Student: The target is a bacterial co-chaperone DjlA N-terminal domain-containing protein, from Pseudomonadota.

Target sequence: MIGALKALFEPARKGQPEVTEHQLHLAAATLLIETARADARQDGVEEAALTATLKRSLGLSEAELSALLAEANAQADAATSLYQFTRLINDHFTPARKQELIIDMWKVAYADGDLDKYEEHLIRRVAELIYVPHEDYIRAKLAMSRR

Starting minibinder: SSSSSSSRRRRRERIRRELLELIEEVREELEEQRDQGEDPEIVEAELEYLEDLREDFEEDFANPEEVSDRRIDFYADELQWLRRRARRRRRRRQ

This is the structural model for those sequences.
């Protein structure tokens, strides 16, 4: 797990901001990458497209994305890696913070104006794993659809 | 025709027919819930998604023998998910 992500799970300090918006963007990107790997439908071409969209939509650097991909690819078992990360999210994130993650993922899915059904499927899988209610998942989709 | 070719064709046609029946089952339930005014934003979003799925399904299954098992599983999973959501809403109303 990269250092910027580890800070998300450290104990809160008095007088400190809770979590930065950029740290939430990194967590959303991690969830999408790990879920896509565990789903077994992603290939190298699809990974490159997802990576480009994540950079553009969430303002991630090339270095950050390379580090996330390298960490994910270092894991021998994609399902175990996904479970470990979603467990951290479930243990440490409030419902409001989880909702912000889902909104970020819909932002990625709508980045080029077309909704990709595969991306919608990935977001649904994440919402189930981190216990975001179906109603909130749908409302986030509607808020990001723009028209 | 050969027995293995005929058997494979019959299986693929059965799968197509079963998925079409599931699409229509989910559509009828969602339309009923829409008519009852139940969670209108959510039900309308689900109907829109179902129509998008149906359109892709019709295109893919124009040649059923060429559809991969992964695409079949994708459609089954999405349709069963929609059905579970719709059934839970109905039970809460009862």
């Amino acid at each position: 797990m990269i250092g910027a992500l580890k800070a998300l799970f450290e104990p809160a300090r008095k007088g400190q901001p809770e979590v930065t918006e950029h740290q939430l963007h990194l967590a959303a990107a991690t969830l999408l990458i790990e879920t896509a790997r565990a789903d077994a439908r992603q290939d190298g071409v699809e990974e490159a497209a997802l990576t480009a969209t994540l950079k553009r939509s969430l303002g991630l650097s090339e270095a950050e994305l390379s580090a996330l991909l390298a960490e994910a690819n270092a894991q021998a078992d994609a399902a175990t890696s996904l479970y470990q990360f979603t467990r951290l999210i479930n243990d440490h994130f409030t419902p409001a913070r989880k909702q912000e993650l889902i909104i970020d993922m819909w932002k990625v899915a709508y980045a080029d104006g077309d909704l990709d059904k595969y991306e919608e499927h990935l977001i649904r899988r994440v919402a189930e794993l981190i216990y975001v209610p179906h109603e909130d998942y749908i409302r986030a989709k509607l808020a990001m659809s723009r028209r | 025709s050969s027995s293995s070719s005929s058997s494979r064709r019959r299986r693929r046609e059965r799968i197509r027919r079963e998925l079409l029946e599931l699409i229509e089952e989910v559509r009828e339930e969602l339309e009923e819930q829409r008519d009852q005014g139940e969670d209108p934003e959510i039900v309308e979003a689900e109907l829109e998604y179902l129509e998008d799925l149906r359109e892709d399904f019709e295109e893919d299954f124009a040649n059923p023998e060429e559809v991969s098992d992964r695409r079949i599983d994708f459609y089954a999973d999405e349709l069963q998910w929609l059905r579970r959501r719709a059934r839970r809403r109905r039970r809460r109303r009862q």

Tutor: All the structures and binding outcomes here are computational estimates, and none has been measured.

Student: The first trial makes F74H and R92Y, both in the binder's third helix. What happens?

Tutor: The starting design, our baseline, has no reliable docked position, so neither old residue has known partners. The variant scores below it. Its placement is uncertain too, leaving no contacts to explain why.

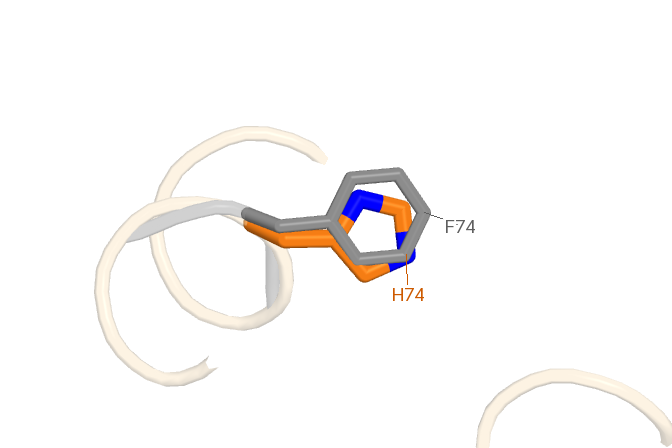
F74H, with the old binder laid onto the new pose and no target residue near enough to draw; close-ups show old side chains in gray, new ones in orange and target residues in blue. These views use one predicted model apiece and draw its polar contacts as dashes; some don't hold up in repeat predictions, and the text doesn't count them.

Student: What about I42K and L53K in the second helix, with R70H and F74M in the third?

Tutor: Again, the old residues have no dependable contacts. This version comes out behind in the prediction and still lacks a convincing pose. Replacing greasy side chains with lysines can weaken a helical bundle, but these changes can't be judged separately.

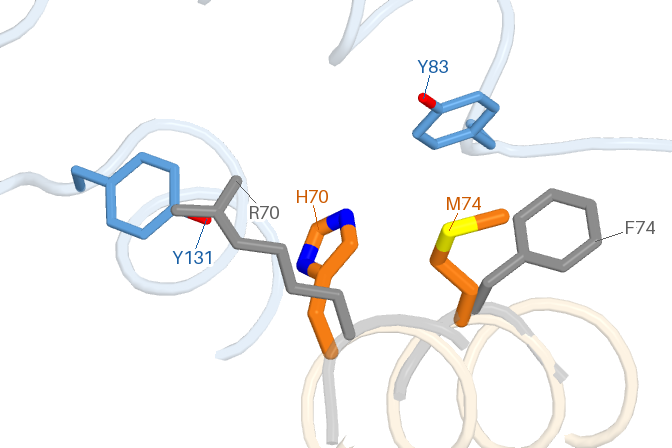
R70H and F74M with target Y83 and Y131, the old binder laid onto the new pose.

Student: And D77W alone, in the third helix?

Tutor: We can't tell what D77 touches in this baseline. Predicted affinity decreases. Tryptophan offers a broad packing surface in place of a negative charge, yet the binder still finds no definite site.

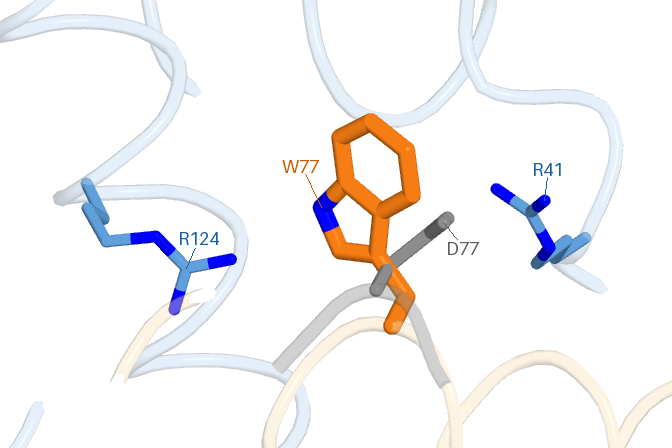
D77W with target R41 and R124.

Student: Suppose I42L is paired with R70H?

Tutor: Neither I42 nor R70 has an established partner, and the pair underperforms in silico. The docking stays unresolved, so I can offer no structural reason.

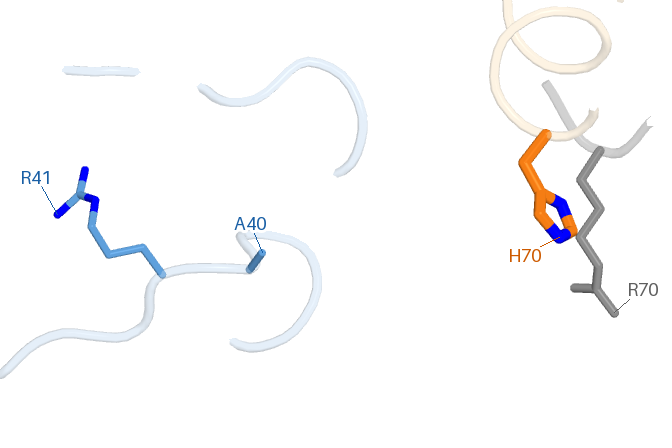
R70H with target A40 and R41.

Student: What does R85Q do, farther along the third helix?

Tutor: R85 can't be placed against the target either. With glutamine, the design scores far above the baseline and replaces it. There is now a credible pose, with the second and third helices against the target and Q85 resting on target H134. The binder's tail is crowded with arginines and the target presents R124 nearby, so removing a long, positive side chain may ease repulsion or crowding.

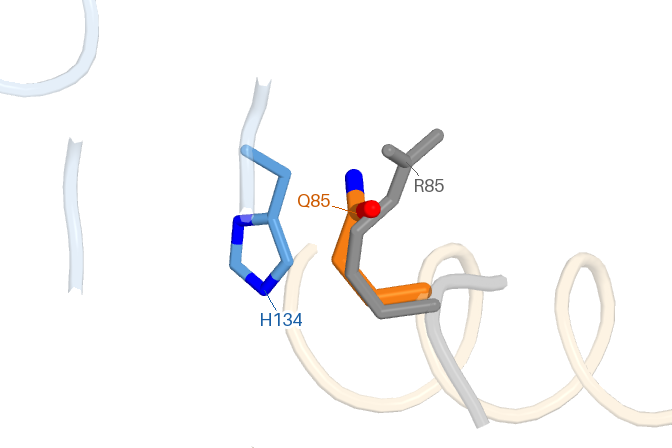
R85Q with target H134.

Student: With Q85 carried forward, how does W81Y fare?

Tutor: W81, in the third helix, lies against target R124, H134 and Y137. The prediction is essentially unchanged, so the baseline stays. Tyrosine keeps R124 and H134, exchanges Y137 for E128 and hydrogen-bonds to H134. Binder R71 and F74 also pick up target Y118. Either aromatic ring seems able to cover this patch.

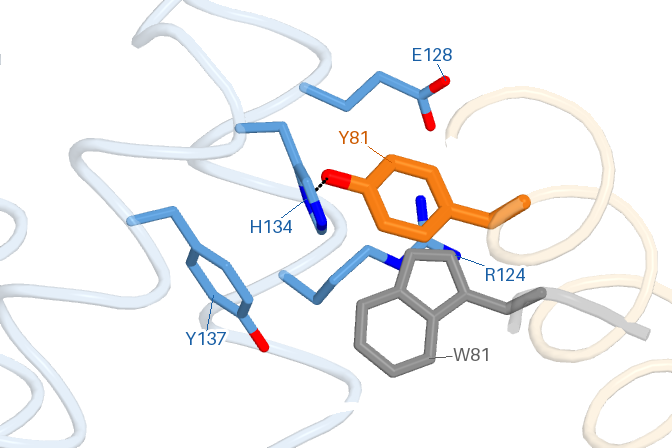
W81Y with target R124, E128, H134 and Y137.

Student: How about L53I in the second helix, plus E78D in the third?

Tutor: L53 just grazes target K117, while E78 hydrogen-bonds to target H121 and forms a salt bridge with R124. The variant is a poorer predicted binder. I53 has no stable target contact, but D78 preserves the glutamate's interactions, and binder D77 and R84 gain salt bridges to target R124 and E128. The contacts don't explain the loss. Both new residues are less suited to helices than the old ones, which might contribute.

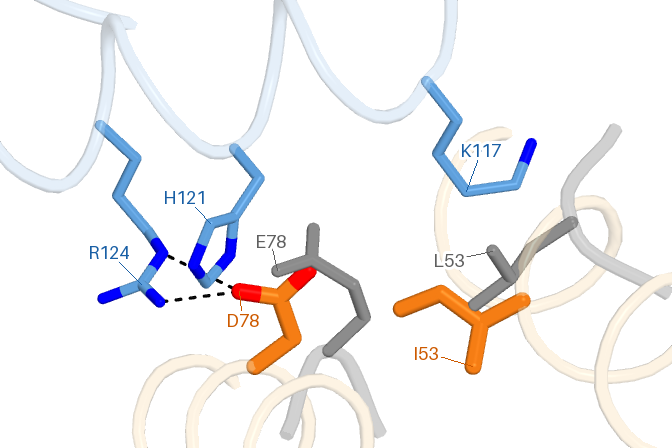
E78D and L53I with target K117, H121 and R124.

Student: What if the neighbours R84 and Q85 change together, as R84K and Q85M?

Tutor: R84 sits near the similarly charged target R124, and Q85 leans on H134. The result is about level with the baseline. K84 makes no lasting target contact, M85 takes over the packing on H134, and binder R70 gains a salt bridge to target E46. Position 85 may simply need an uncharged side chain of moderate length, though methionine comes with a second change here.

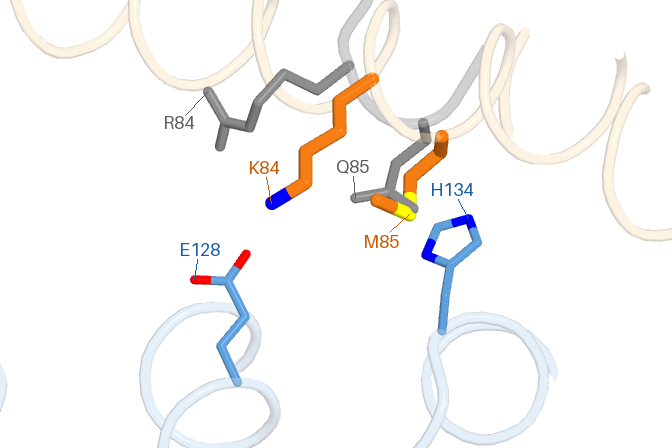
Q85M and R84K with target E128 and H134.

Student: What comes of D56W with F74E?

Tutor: D56, in the second helix, forms a salt bridge with target K117, and F74 packs against K117 and H121. Predicted affinity goes down. W56 lies on target K117 and E120, while E74 keeps only H121. Binder D60 now pairs with K117, but Y49 loses it, and like charges approach: binder D52 near target E120, and binder R71 near K117. Losing the salt bridge at 56 or charging a packing position at 74 could each be costly.

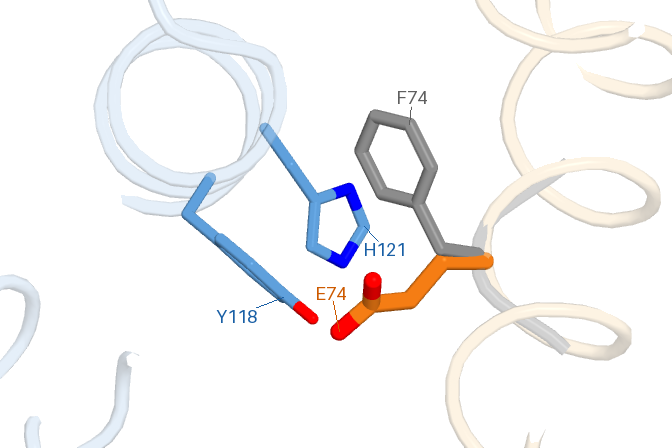
F74E with target Y118 and H121, the old binder laid onto the new pose.

Student: Now take I42V and E48N in the second helix, with R70Y and R89Y in the third.

Tutor: I42 packs against target E135 and I138, and E48 has no regular partner. R70 rests on target G44, while R89 brushes H134. The combination scores below the baseline. V42 keeps the same partners, N48 stays uninvolved, Y70 meets target Y118, and Y89 skims E135. Binder D39 and E46 also gain contacts with target R139 and H134, respectively. Nothing there clearly accounts for the drop, and no single change can be blamed.

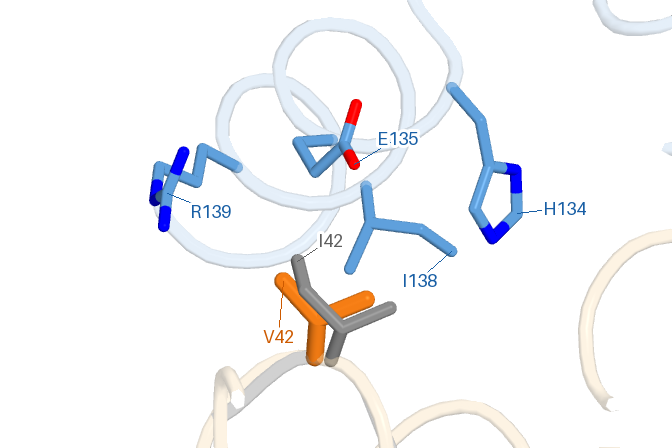
I42V with target H134, E135, I138 and R139.

Student: What happens when F74V accompanies W81Y?

Tutor: In the baseline, F74 covers target K117 and H121, and W81 covers R124, H134 and Y137. This pair comes out ahead in the prediction and becomes the baseline. V74 packs on Y118 and H121, and Y81 behaves as before, including its hydrogen bond to H134. Binder D77 takes over the hydrogen bond to H121 from E78. Binder E41 gains a salt bridge to target R139 and R70 meets target D39, while Y49 leaves K117.

Since W81Y alone makes little difference, valine appears to supply the gain, possibly in cooperation with tyrosine. A smaller nonpolar side chain may let the helix settle more snugly.

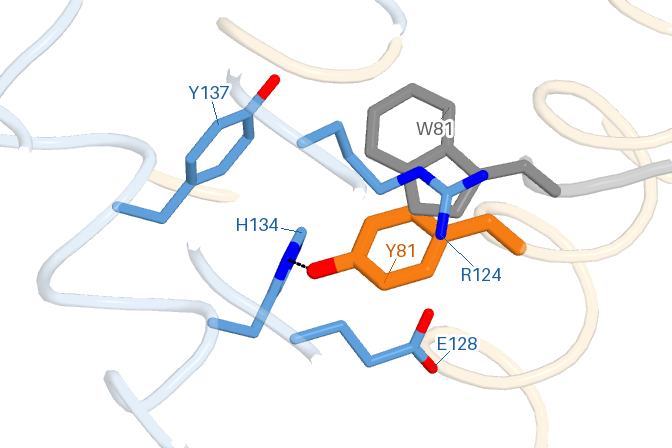
W81Y with target R124, E128, H134 and Y137.

Student: Building on V74 and Y81, what does Y49Q do?

Tutor: Y49 reaches from the second helix to pack against target E120. Predicted affinity holds roughly steady, and the change isn't kept. Glutamine packs on the same residue, suggesting that this contact doesn't need a ring.

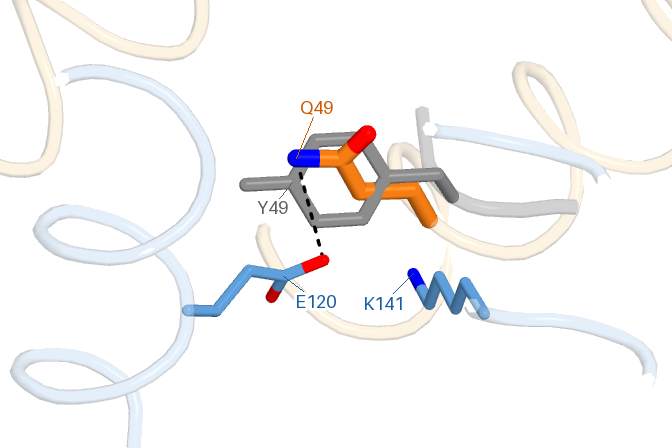
Y49Q with target E120 and K141.

Student: And Q33M in the first helix, with E41I in the second?

Tutor: Q33 has no consistent target contact. E41 bridges to target R139 and packs on L142. The variant performs about as well as the baseline in silico, so nothing is adopted. M33 remains uninvolved, and I41 only grazes L142, with no salt bridge. Binder R70 also stops packing on target D39, as does binder E78 on R124. The R139 bridge therefore looks dispensable, unless the methionine masks a cost.

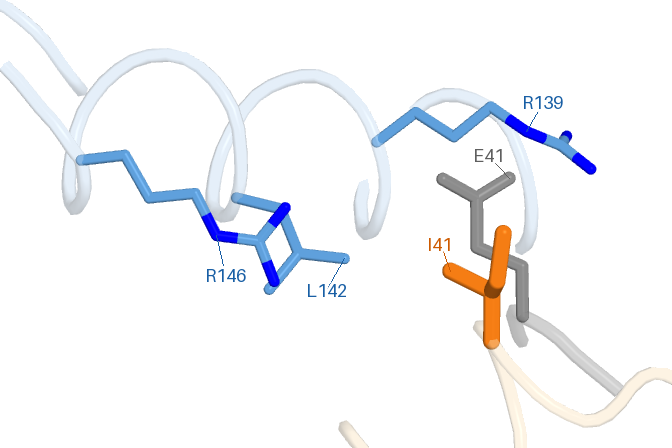
E41I with target R139, L142 and R146.

Student: Does E18Q matter?

Tutor: E18 is in the first helix and doesn't engage the target. The design scores about the same, and the baseline stands. Q18 is equally detached, which probably explains why removing this charge has so little effect.

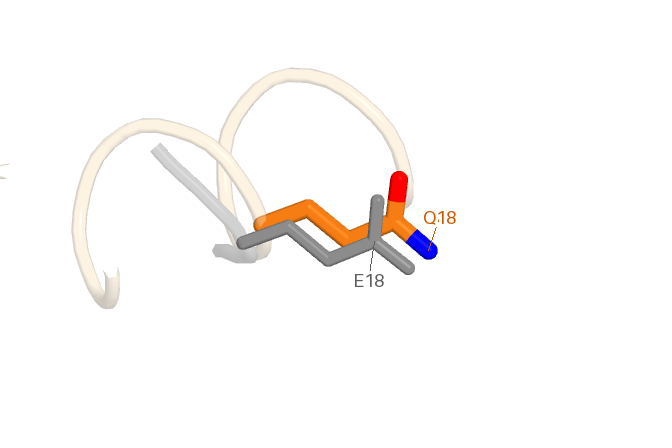
E18Q, with no target residue near enough to draw.

Student: Consider Y49Q, R54L and E59D in the second helix, along with R71A in the third.

Tutor: Y49 rests on target E120, R54 and E59 have no steady partners, and R71 lightly touches target K117 and Y118. This set is a better predicted binder, and the whole of it enters the baseline. Q49, L54, D59 and A71 show much the same contacts as their predecessors. Binder V74 adds packing on K117, while R70 leaves target D39.

Y49Q alone is neutral, so the other changes probably matter. Removing arginine beside K117 may reduce repulsion, and leucine might stabilize the binder itself, but neither idea is tested in isolation.

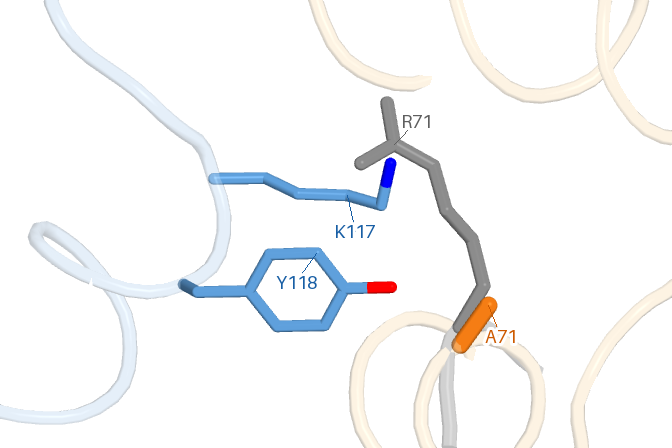
R71A with target K117 and Y118.

Student: What about I42D together with Y81Q?

Tutor: I42 packs against target E135, I138 and R139. Y81 lies on R124, E128 and H134, and hydrogen-bonds to that histidine. The variant falls far behind in the prediction, and the binder no longer docks reliably. Aspartate would put a negative charge beside acidic E135 and greasy I138, while glutamine lacks the broad ring shared by tyrosine and tryptophan. Either or both could be responsible.

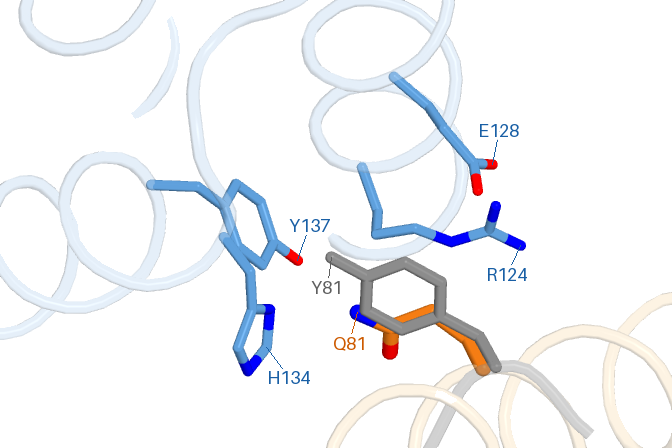
Y81Q with target R124, E128, H134 and Y137, the variant laid onto the earlier design's pose.

Student: Which design is best overall?

Tutor: The one carrying Y49Q, R54L, E59D, R71A, F74V, W81Y and R85Q. It scores far above the start and has a confidently predicted interface.

Its sequence is: SSSSSSSRRRRRERIRRELLELIEEVREELEEQRDQGEDPEIVEAELEQLEDLLEDFEDDFANPEEVSDRAIDVYADELQYLRRQARRRRRRRQ

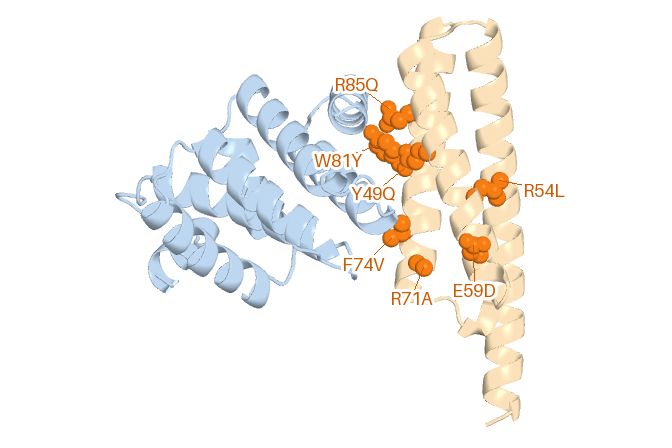
The whole final complex, with the target in pale blue, the binder in pale orange and side chains that differ from the start as orange spheres.

Student: So what does this target want from a binder?

Tutor: The predictions favor two helices laid across the helical surface that includes target K117 to L142. On the binder's third helix, they favor compact, nonpolar valine at 74 against target K117, Y118 and H121, an aromatic ring at 81 against R124 and H134, and an uncharged residue at 85 beside H134. Acidic D77 and E78 complement target R124, while binder R84 pairs with target E128.

On the second helix, the preferred design has hydrophobic I42 against target I138, A45 against L142, and E46 hydrogen-bonded to H134. Acidic D56 and D60 meet target K117. These roles rest mainly on modelled contacts, since none is isolated by a single change. Positions 18, 41 and 49 look tolerant.

The clearest thing to avoid is arginine at 85. The predictions also disfavor making 42 and 81 polar together, or combining a charge at 74 with loss of the acid at 56. Extra salt bridges alone don't ensure higher predicted affinity; the better designs pair complementary charges with well-fitted packing.